Nanobody recognition of an HTH cro/C1-type domain

A phenylalanine projects from one helix of the target, an HTH cro/C1-type domain-containing protein. Around it lie charged side chains and a loop bearing glutamate, tyrosine and proline. The binder is a nanobody of 122 residues, which meets this surface with its loops CDR1, CDR2 and CDR3 and part of its framework. All structures and binding outcomes described here are computed predictions, not experimental measurements.

Target sequence: MRTRIKEFRARHDLTQVDLTRMVNVRRETIVFLEKGEYNPPLKLAAKISYQFHEPIEVVFLFDSDELH

Starting nanobody: QVQLVESGGGLVQAGASLRLSCAASGSISSIYILSTGWYRQAPGKQRELVAAIGGGGRYTNYADSVKGRFTISRDRAKNMVYLQMNSLKPEDTAVYYCNFEYYTDDDYDESWGQGTQVTVSS

Folding the sequences together gives this model.
């Protein structure tokens, strides 16, 4: 999975720390998520996308081979 | 809830090594681990990140002051997290805490251990 979290954070003038406060996780979780460490739990993905006013599928991008 | 127990702290001379262990127990089979790691707090200072490893096990993050000296690792089968601390310095003196950050179903939670004292004398 790839994410556009860094891009959308920049559009909203948010740091990683700012985002962690908004979705109530530690900074390390956002750091690792931006690196593509794991697929987030659905609720976490939804909370992050909600802060950006975007659908989940715009912020979190599955590779085609992950869906087969 | 996940319960954490740290071990491996102690008093050592500068230049020595220590290995900290963190044993996780409780409702482990039903959680999604976001991150786990080690933090430390010296007297009069704020708790700071030492090392973290992601839930997928692929990525690590280290404080600049410990890079090249400390190594974080996990044993997922045993639900253990380790911190190998080499070339210890007096400035590494602190209480070291283990942390797990996780989801249970749709609920976010985190667990902290009780802490283990590491004291490095010159």
């Amino acid at each position: 999975m790839r994410t556009r979290i860094k891009e959308f954070r920049a559009r909203h003038d948010l740091t990683q720390v700012d985002l962690t406060r908004m979705v109530n996780v530690r900074r390390e979780t956002i750091v690792f998520l931006e690196k593509g460490e794991y697929n987030p739990p659905l609720k976490l993905a939804a909370k992050i996308s909600y802060q950006f006013h975007e659908p989940i599928e715009v912020v979190f991008l599955f590779d085609s081979d992950e869906l087969h | 809830q996940v319960q954490l127990v740290e071990s491996g702290g102690g008093l050592v001379q500068a230049g020595a090594s220590l290995r900290l262990s963190c044993a996780a127990s409780g409702s482990i089979s039903s959680i999604y681990i976001l991150s786990t790691g080690w933090y430390r707090q010296a007297p009069g200072k704020q708790r700071e990140l030492v090392a973290a490893i992601g839930g997928g096990g692929r990525y690590t993050n280290y404080a600049d002051s410990v890079k090249g000296r400390f190594t974080i690792s996990r044993d997922r089968a045993k639900n253990m997290v380790y911190l190998q601390m080499n070339s210890l310095k007096p400035e590494d003196t602190a209480v070291y805490y283990c942390n797990f950050e996780y989801y249970t179903d749709d609920d976010y939670d985190e667990s902290w251990g009780q802490g283990t004292q590491v004291t490095v004398s010159s």

Residues are numbered sequentially along each chain, not by an antibody scheme. Mutations are always in the nanobody. Each mutant is made from, and ranked against, the incumbent, meaning the leading design at that point.

1. Glycine 54 goes to isoleucine, glycine 56 to leucine and tyrosine 59 to arginine, all in CDR2. Gly54 grazes the target's Phe32 and Glu37, Gly56 hydrogen-bonds to Glu37 through its backbone, and Tyr59 lies against target Phe32, Lys35 and Glu37. The mutant ranks lower and has no reliable binding geometry. Crowding or loss of the aromatic ring could be responsible.

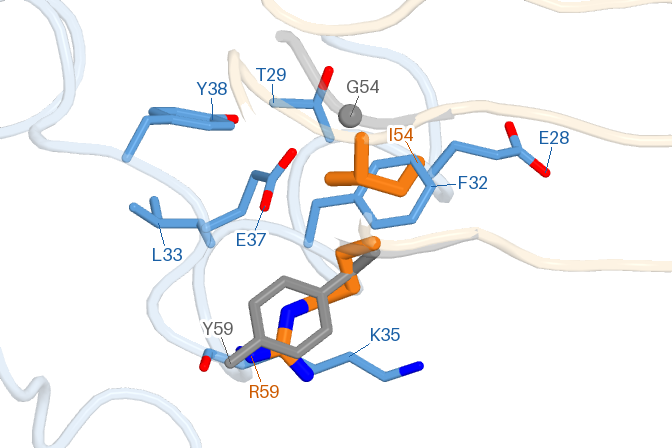
Tyrosine 59 to arginine and glycine 54 to isoleucine, laid onto the earlier pose near target Phe32, Lys35 and Glu37, with old side chains gray, new ones orange and target residues blue. Here and below, any dashes link polar atoms that lie close in one sampled model; a bond that most other predictions lack is treated as absent in the text.

2. Tyrosine 32 to phenylalanine and serine 35 to alanine in CDR1 accompany tyrosine 108 to threonine in CDR3. Tyr32 rests on the target's Tyr38 and Pro41 and hydrogen-bonds to its Asn39 backbone; Ser35 meets target Phe32, and Tyr108 target Asn24 and Val25. This mutant ranks far higher and becomes the incumbent. The CDR1 residues keep their packing without hydroxyls, though the Asn39 bond goes, and Thr108 hydrogen-bonds to the side chain and backbone of Asn24. Elsewhere, nanobody Leu34 gains a backbone hydrogen bond to target Tyr38, and Asp107 a salt bridge to target Lys47. Better matching of polar and nonpolar surfaces is plausible, but the credit cannot be divided.

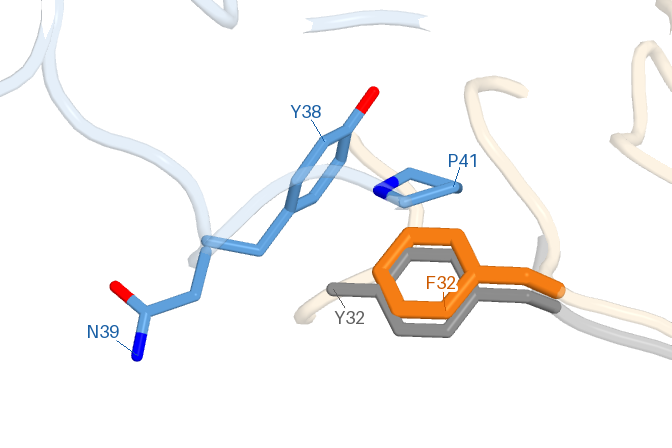
Tyrosine 32 to phenylalanine, beside target Tyr38, Asn39 and Pro41.

3. Phenylalanine 32 becomes glycine, glycine 55 threonine and threonine 60 serine. The ring covers target Tyr38 and Pro41, while the two CDR2 residues only skim the target. The result ranks far lower, without a dependable pose. Stripping the ring from a nonpolar patch is the obvious suspect, although the mutation is not isolated.

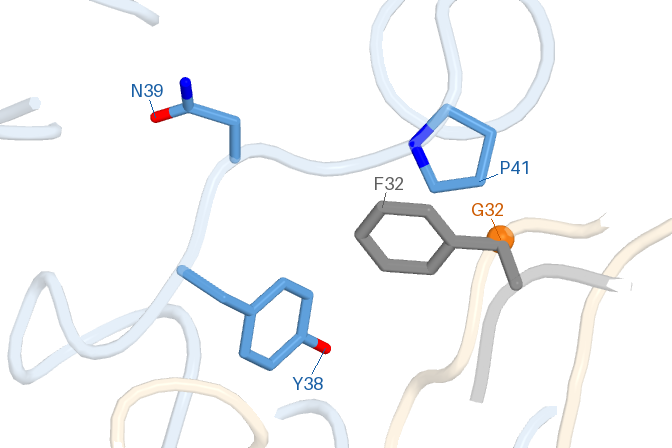
Phenylalanine 32 to glycine, beside target Tyr38, Asn39 and Pro41.

4. Threonine 108, hydrogen-bonded to target Asn24 and touching Val25, changes to isoleucine. The mutant ranks lower. Ile108 still meets Val25 but loses the bonds to Asn24. Both side chains are branched, so the hydroxyl probably matters more here than extra hydrocarbon.

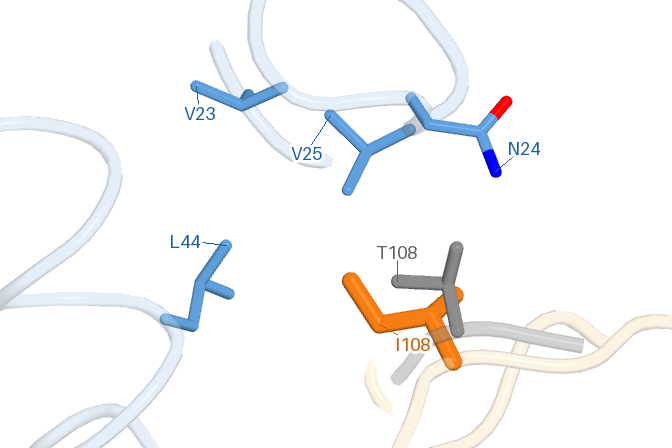
Threonine 108 to isoleucine, near target Asn24 and Val25.

5. The mutations are alanine 35 to phenylalanine, glycine 54 to arginine and arginine 58 to tyrosine. Ala35 abuts the target's Phe32, Gly54 sits close by, and Arg58 hydrogen-bonds with target Gly36 and Glu37. Together they rank far lower, and the complex cannot be modelled with confidence. Two large side chains may simply not fit around the target's ring.

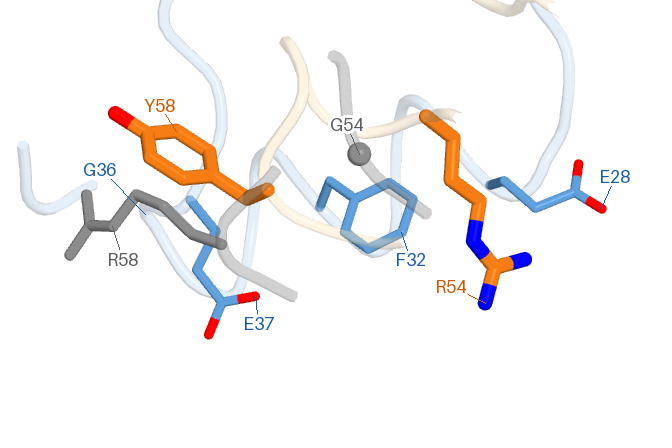
Arginine 58 to tyrosine and glycine 54 to arginine, near target Phe32, Gly36 and Glu37.

6. Serine 30, a CDR1 residue with no lasting target contact, becomes glutamate. The ranking is essentially unchanged, and the incumbent stays. Glu30 finds no partner either, which presumably explains why its charge matters so little.

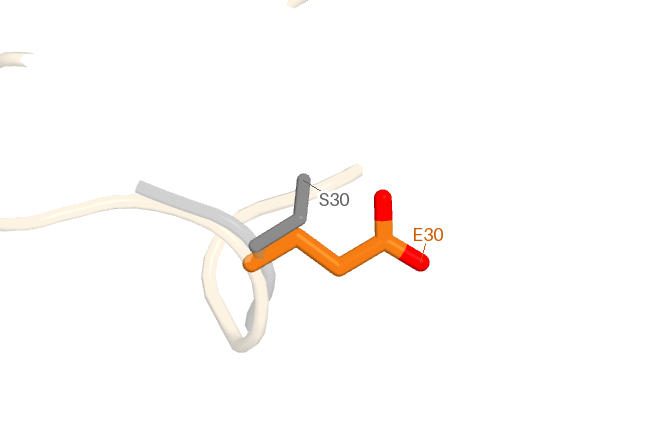
Serine 30 to glutamate, with no target residue near enough to draw.

7. Glutamate 101 in CDR3 changes to leucine. The glutamate lies along target Val25 and Arg26, hydrogen-bonding to the Arg26 backbone and to Thr29. This single mutation ranks far lower and leaves the binding mode uncertain. Leucine has comparable bulk but its side chain cannot accept hydrogen bonds, so the carboxylate appears to be an anchor.

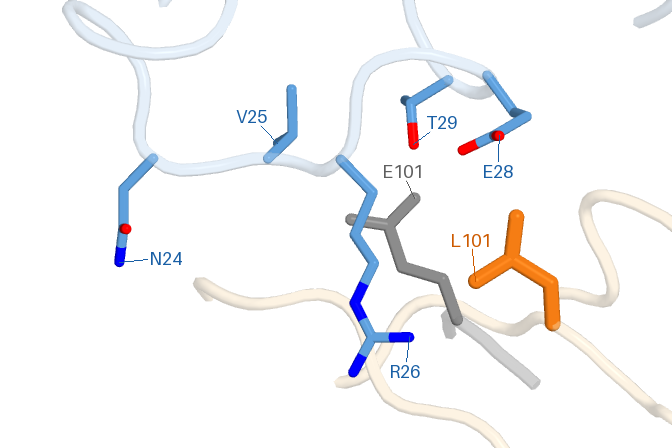
Glutamate 101 to leucine, near target Val25, Arg26 and Thr29.

8. Threonine 60 to serine is now made alone, at a position that brushes target Phe32 and Lys35. It ranks level with the incumbent and is not retained. Serine makes the same marginal contacts, suggesting that mutant 3 suffers from its changes at positions 32 or 55.

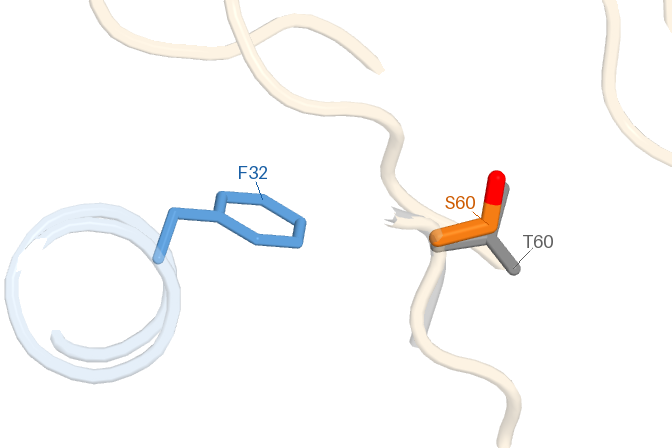
Threonine 60 to serine, near target Phe32.

9. Threonine 60 goes to tyrosine, tyrosine 103 to leucine and aspartate 106 to methionine. Thr60 is peripheral, but in CDR3 Tyr103 covers target Pro41 and Leu44, and Asp106 forms a salt bridge with target Lys43. The combination ranks far lower, with no trustworthy pose. Losing both a ring and a charge pair is a likely cause, though bulk at position 60 may contribute.

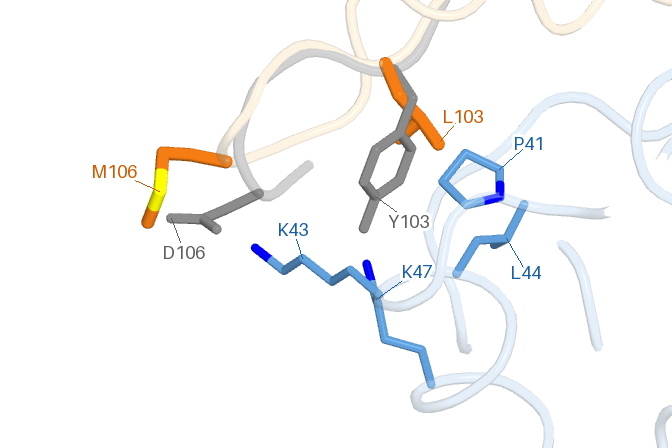
Tyrosine 103 to leucine and aspartate 106 to methionine, near target Pro41, Lys43, Leu44 and Lys47.

10. Isoleucine 28 becomes leucine, asparagine 61 serine and threonine 104 aspartate. Of these, only Asn61 has a steady contact, with the target's Phe32. Ranking higher, the mutant takes over as incumbent. Ser61 keeps that contact, and the other two remain off the target. Nanobody Tyr103 gains a hydrogen bond to target Lys47, while Tyr39 loses one to target Arg26 and Thr108 loses one to the Asn24 side chain. These mixed shifts do not clearly explain the gain.

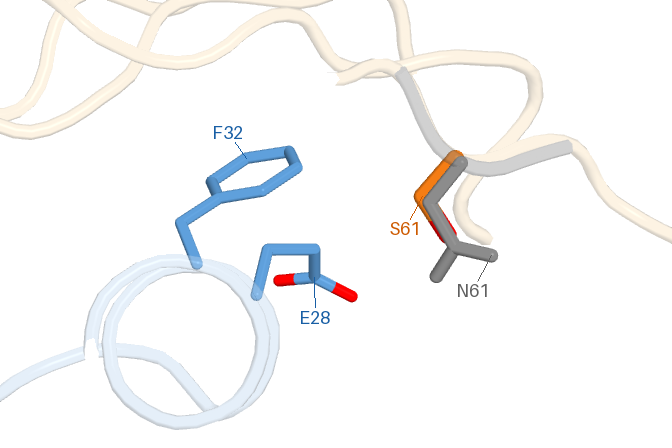
Asparagine 61 to serine, near target Glu28 and Phe32.

11. Glycine 56 changes to leucine, serine 61 back to asparagine, and aspartate 107 to glycine. Gly56 bonds through its backbone to target Glu37, Ser61 touches target Phe32, and Asp107 engages target Asn24 and Lys47. The mutant ranks lower. Leu56 keeps the backbone bond and adds contact with Glu37 and Tyr38, so it can be accommodated. Gly107 makes no steady contact, and the nanobody's Asp106 and Tyr103 lose their polar links to Lys43 and Lys47, respectively. Weaker pairing with these lysines may outweigh the new packing.

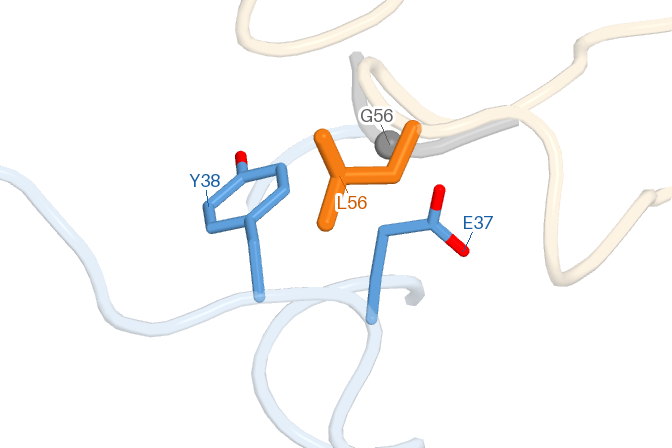
Glycine 56 to leucine, beside target Glu37 and Tyr38.

12. Glycine 55 to arginine and tyrosine 59 to serine are combined with tyrosine 103 to phenylalanine. Gly55 lies near target Glu37 and Tyr38, Tyr59 spans target Phe32, Lys35 and Glu37, and Tyr103 bonds to target Lys47. This design ranks far lower. Arg55 reaches Tyr38 and Ser59 adds a hydrogen bond to Glu37, but the packing of position 59 against Lys35 and Glu37 disappears. Phe103 stays on Pro41 and Leu44 without the Lys47 bond. The new contacts seemingly cannot replace what the tyrosines supply.

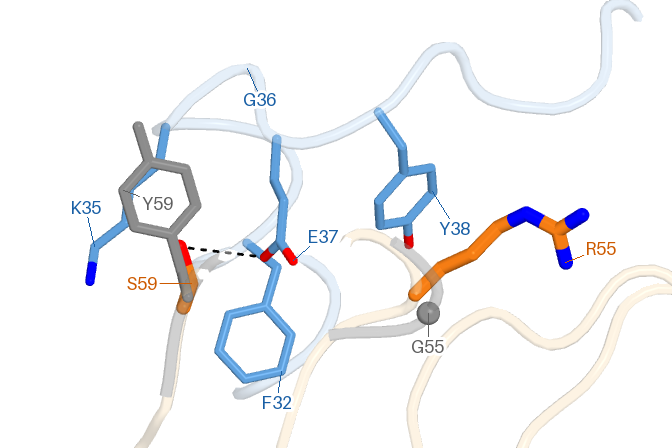
Tyrosine 59 to serine and glycine 55 to arginine, near target Phe32, Lys35, Glu37 and Tyr38.

13. Glycine 54 becomes asparagine, asparagine 99 aspartate and aspartate 106 glycine. Gly54 borders target Phe32 and Glu37, Asn99 just reaches target Arg26, and Asp106 pairs with target Lys43. The mutant ranks far lower and cannot be placed reliably. The missing salt bridge may matter. So may position 54, since every mutant with a side chain there lacks a convincing pose, though each carries other mutations.

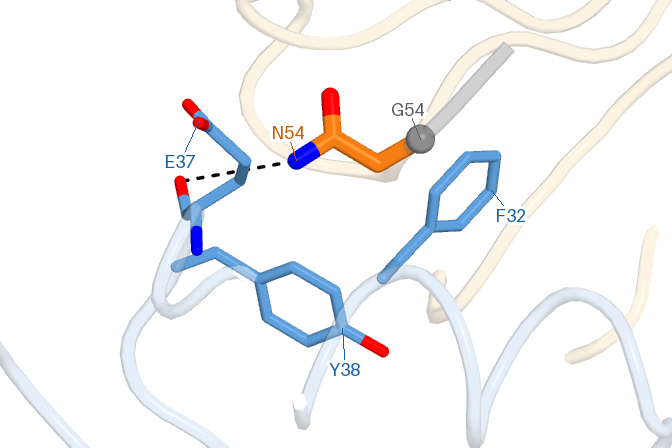
Glycine 54 to asparagine, near target Phe32, Glu37 and Tyr38.

14. Aspartate 105, in glancing contact with target Lys43, is lengthened to glutamate. The ranking hardly moves, so the incumbent stands. Glu105 keeps the charge and comes no closer to a firm interaction.

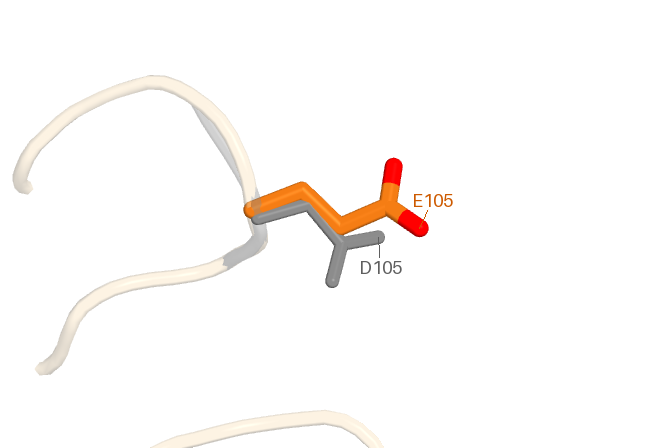
Aspartate 105 to glutamate, with no target residue near enough to draw.

15. Aspartate 106 changes to arginine. The aspartate holds a salt bridge to target Lys43 and a backbone hydrogen bond to Lys47. The charge reversal ranks lower. Arg106 makes only a backbone hydrogen bond to Lys43, and nanobody Tyr103 and Asp107 lose hydrogen bonds to Lys47 and Asn24, respectively. A positive side chain probably sits poorly beside the lysines, consistent with the results of mutants 9 and 13, which also remove this acid.

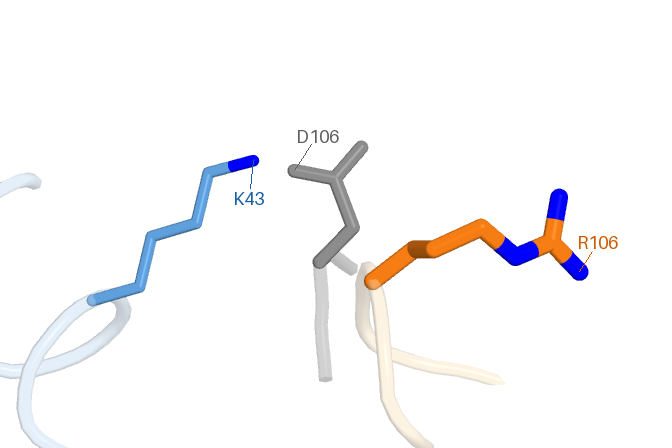
Aspartate 106 to arginine, beside target Lys43.

16. Alanine 52 in CDR2, tucked against target Glu28 and Phe32, becomes lysine. The mutant ranks far lower, and no pose is well supported. Although lysine could in principle pair with Glu28, the space seems too tight for so long a side chain.

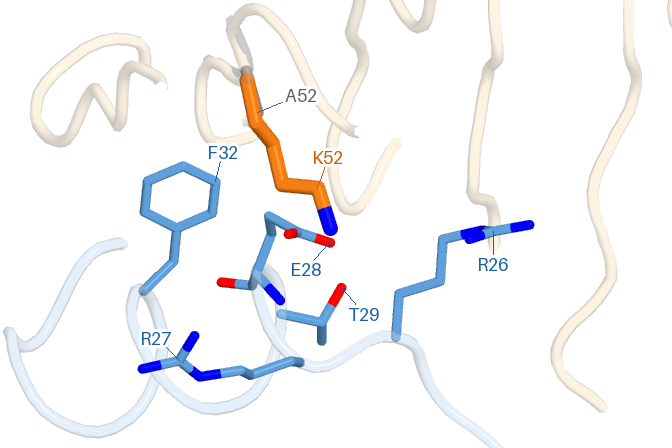
Alanine 52 to lysine, laid onto the earlier pose near target Arg26, Glu28 and Phe32.

17. Aspartate 109 in CDR3 has no persistent target contact and changes to glutamine. The two designs rank about equally, and the incumbent is kept. Gln109 also stays clear of the target, so this charge appears dispensable.

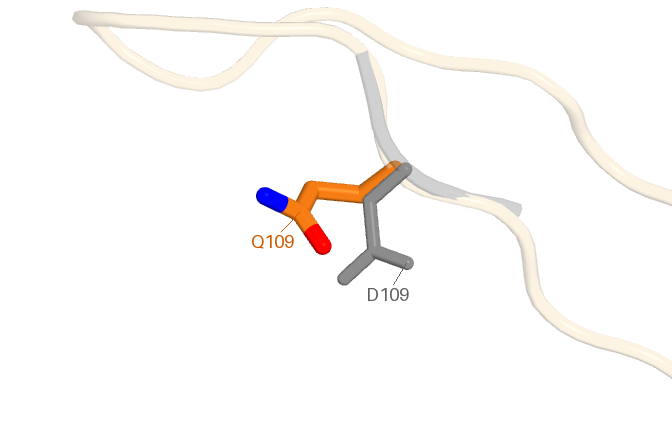
Aspartate 109 to glutamine, with no target residue near enough to draw.

18. Asparagine 99, at the base of CDR3 and scarcely in contact with target Arg26, becomes threonine. It ranks higher and replaces the incumbent. Thr99 both hydrogen-bonds to Arg26 and rests against it. A hydroxyl and a methyl on a short branch probably suit the arginine, which has a polar tip and a nonpolar stem.

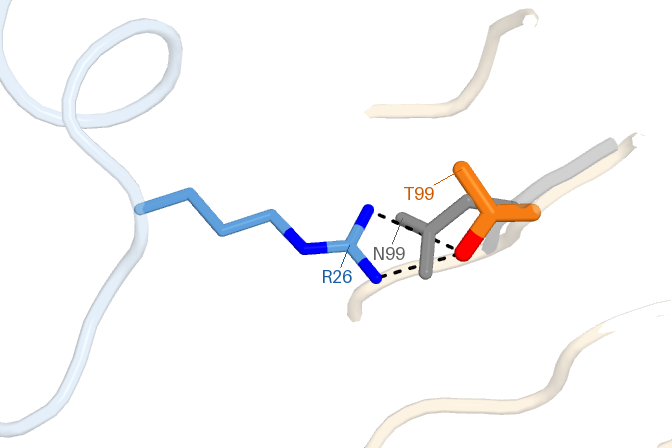
Asparagine 99 to threonine, beside target Arg26.

The best design is mutant 18, which also carries the mutations of mutants 2 and 10. It ranks far higher than the starting nanobody, and its interface is predicted with confidence.

Final nanobody: QVQLVESGGGLVQAGASLRLSCAASGSLSSIFILATGWYRQAPGKQRELVAAIGGGGRYTSYADSVKGRFTISRDRAKNMVYLQMNSLKPEDTAVYYCTFEYYDDDDTDESWGQGTQVTVSS

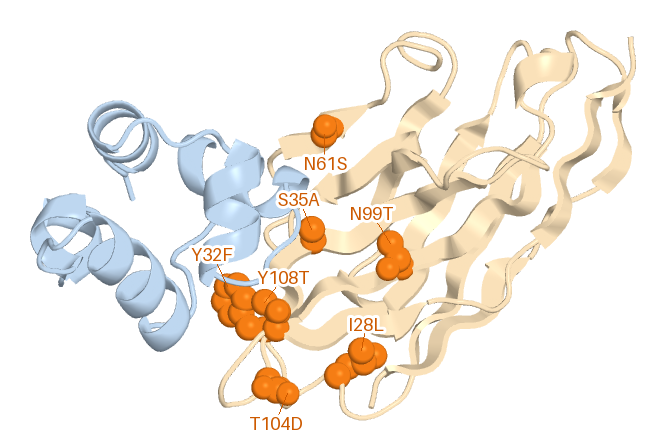
The final complex, with the target pale blue, the nanobody pale orange and side chains that differ from the start as orange spheres.

Against this target, the predictions favor small residues at nanobody positions 35, 52, 54 and 61, around the target's Phe32, with Tyr59 lying alongside it. The backbone of CDR2 residues 56 to 59 holds target Glu37. Rings at nanobody positions 32 and 103 cover the patch formed by target Tyr38, Pro41 and Leu44. Most of these preferences rest on combined mutations and are tentative.

Single mutations give firmer support to the polar contacts of CDR3. The predictions favor threonine at 99 for target Arg26, glutamate at 101 for the Arg26 backbone and Thr29, aspartate at 106 for Lys43, and threonine at 108 for Asn24. Nanobody Asp107 and Glu110 add modelled salt bridges to Lys47 and Arg26. The changes to avoid are a long side chain at 52, hydrocarbon in place of the polar groups at 101 and 108, and positive charge at 106. The single substitutions at 30, 60, 105 and 109 make little difference to predicted binding.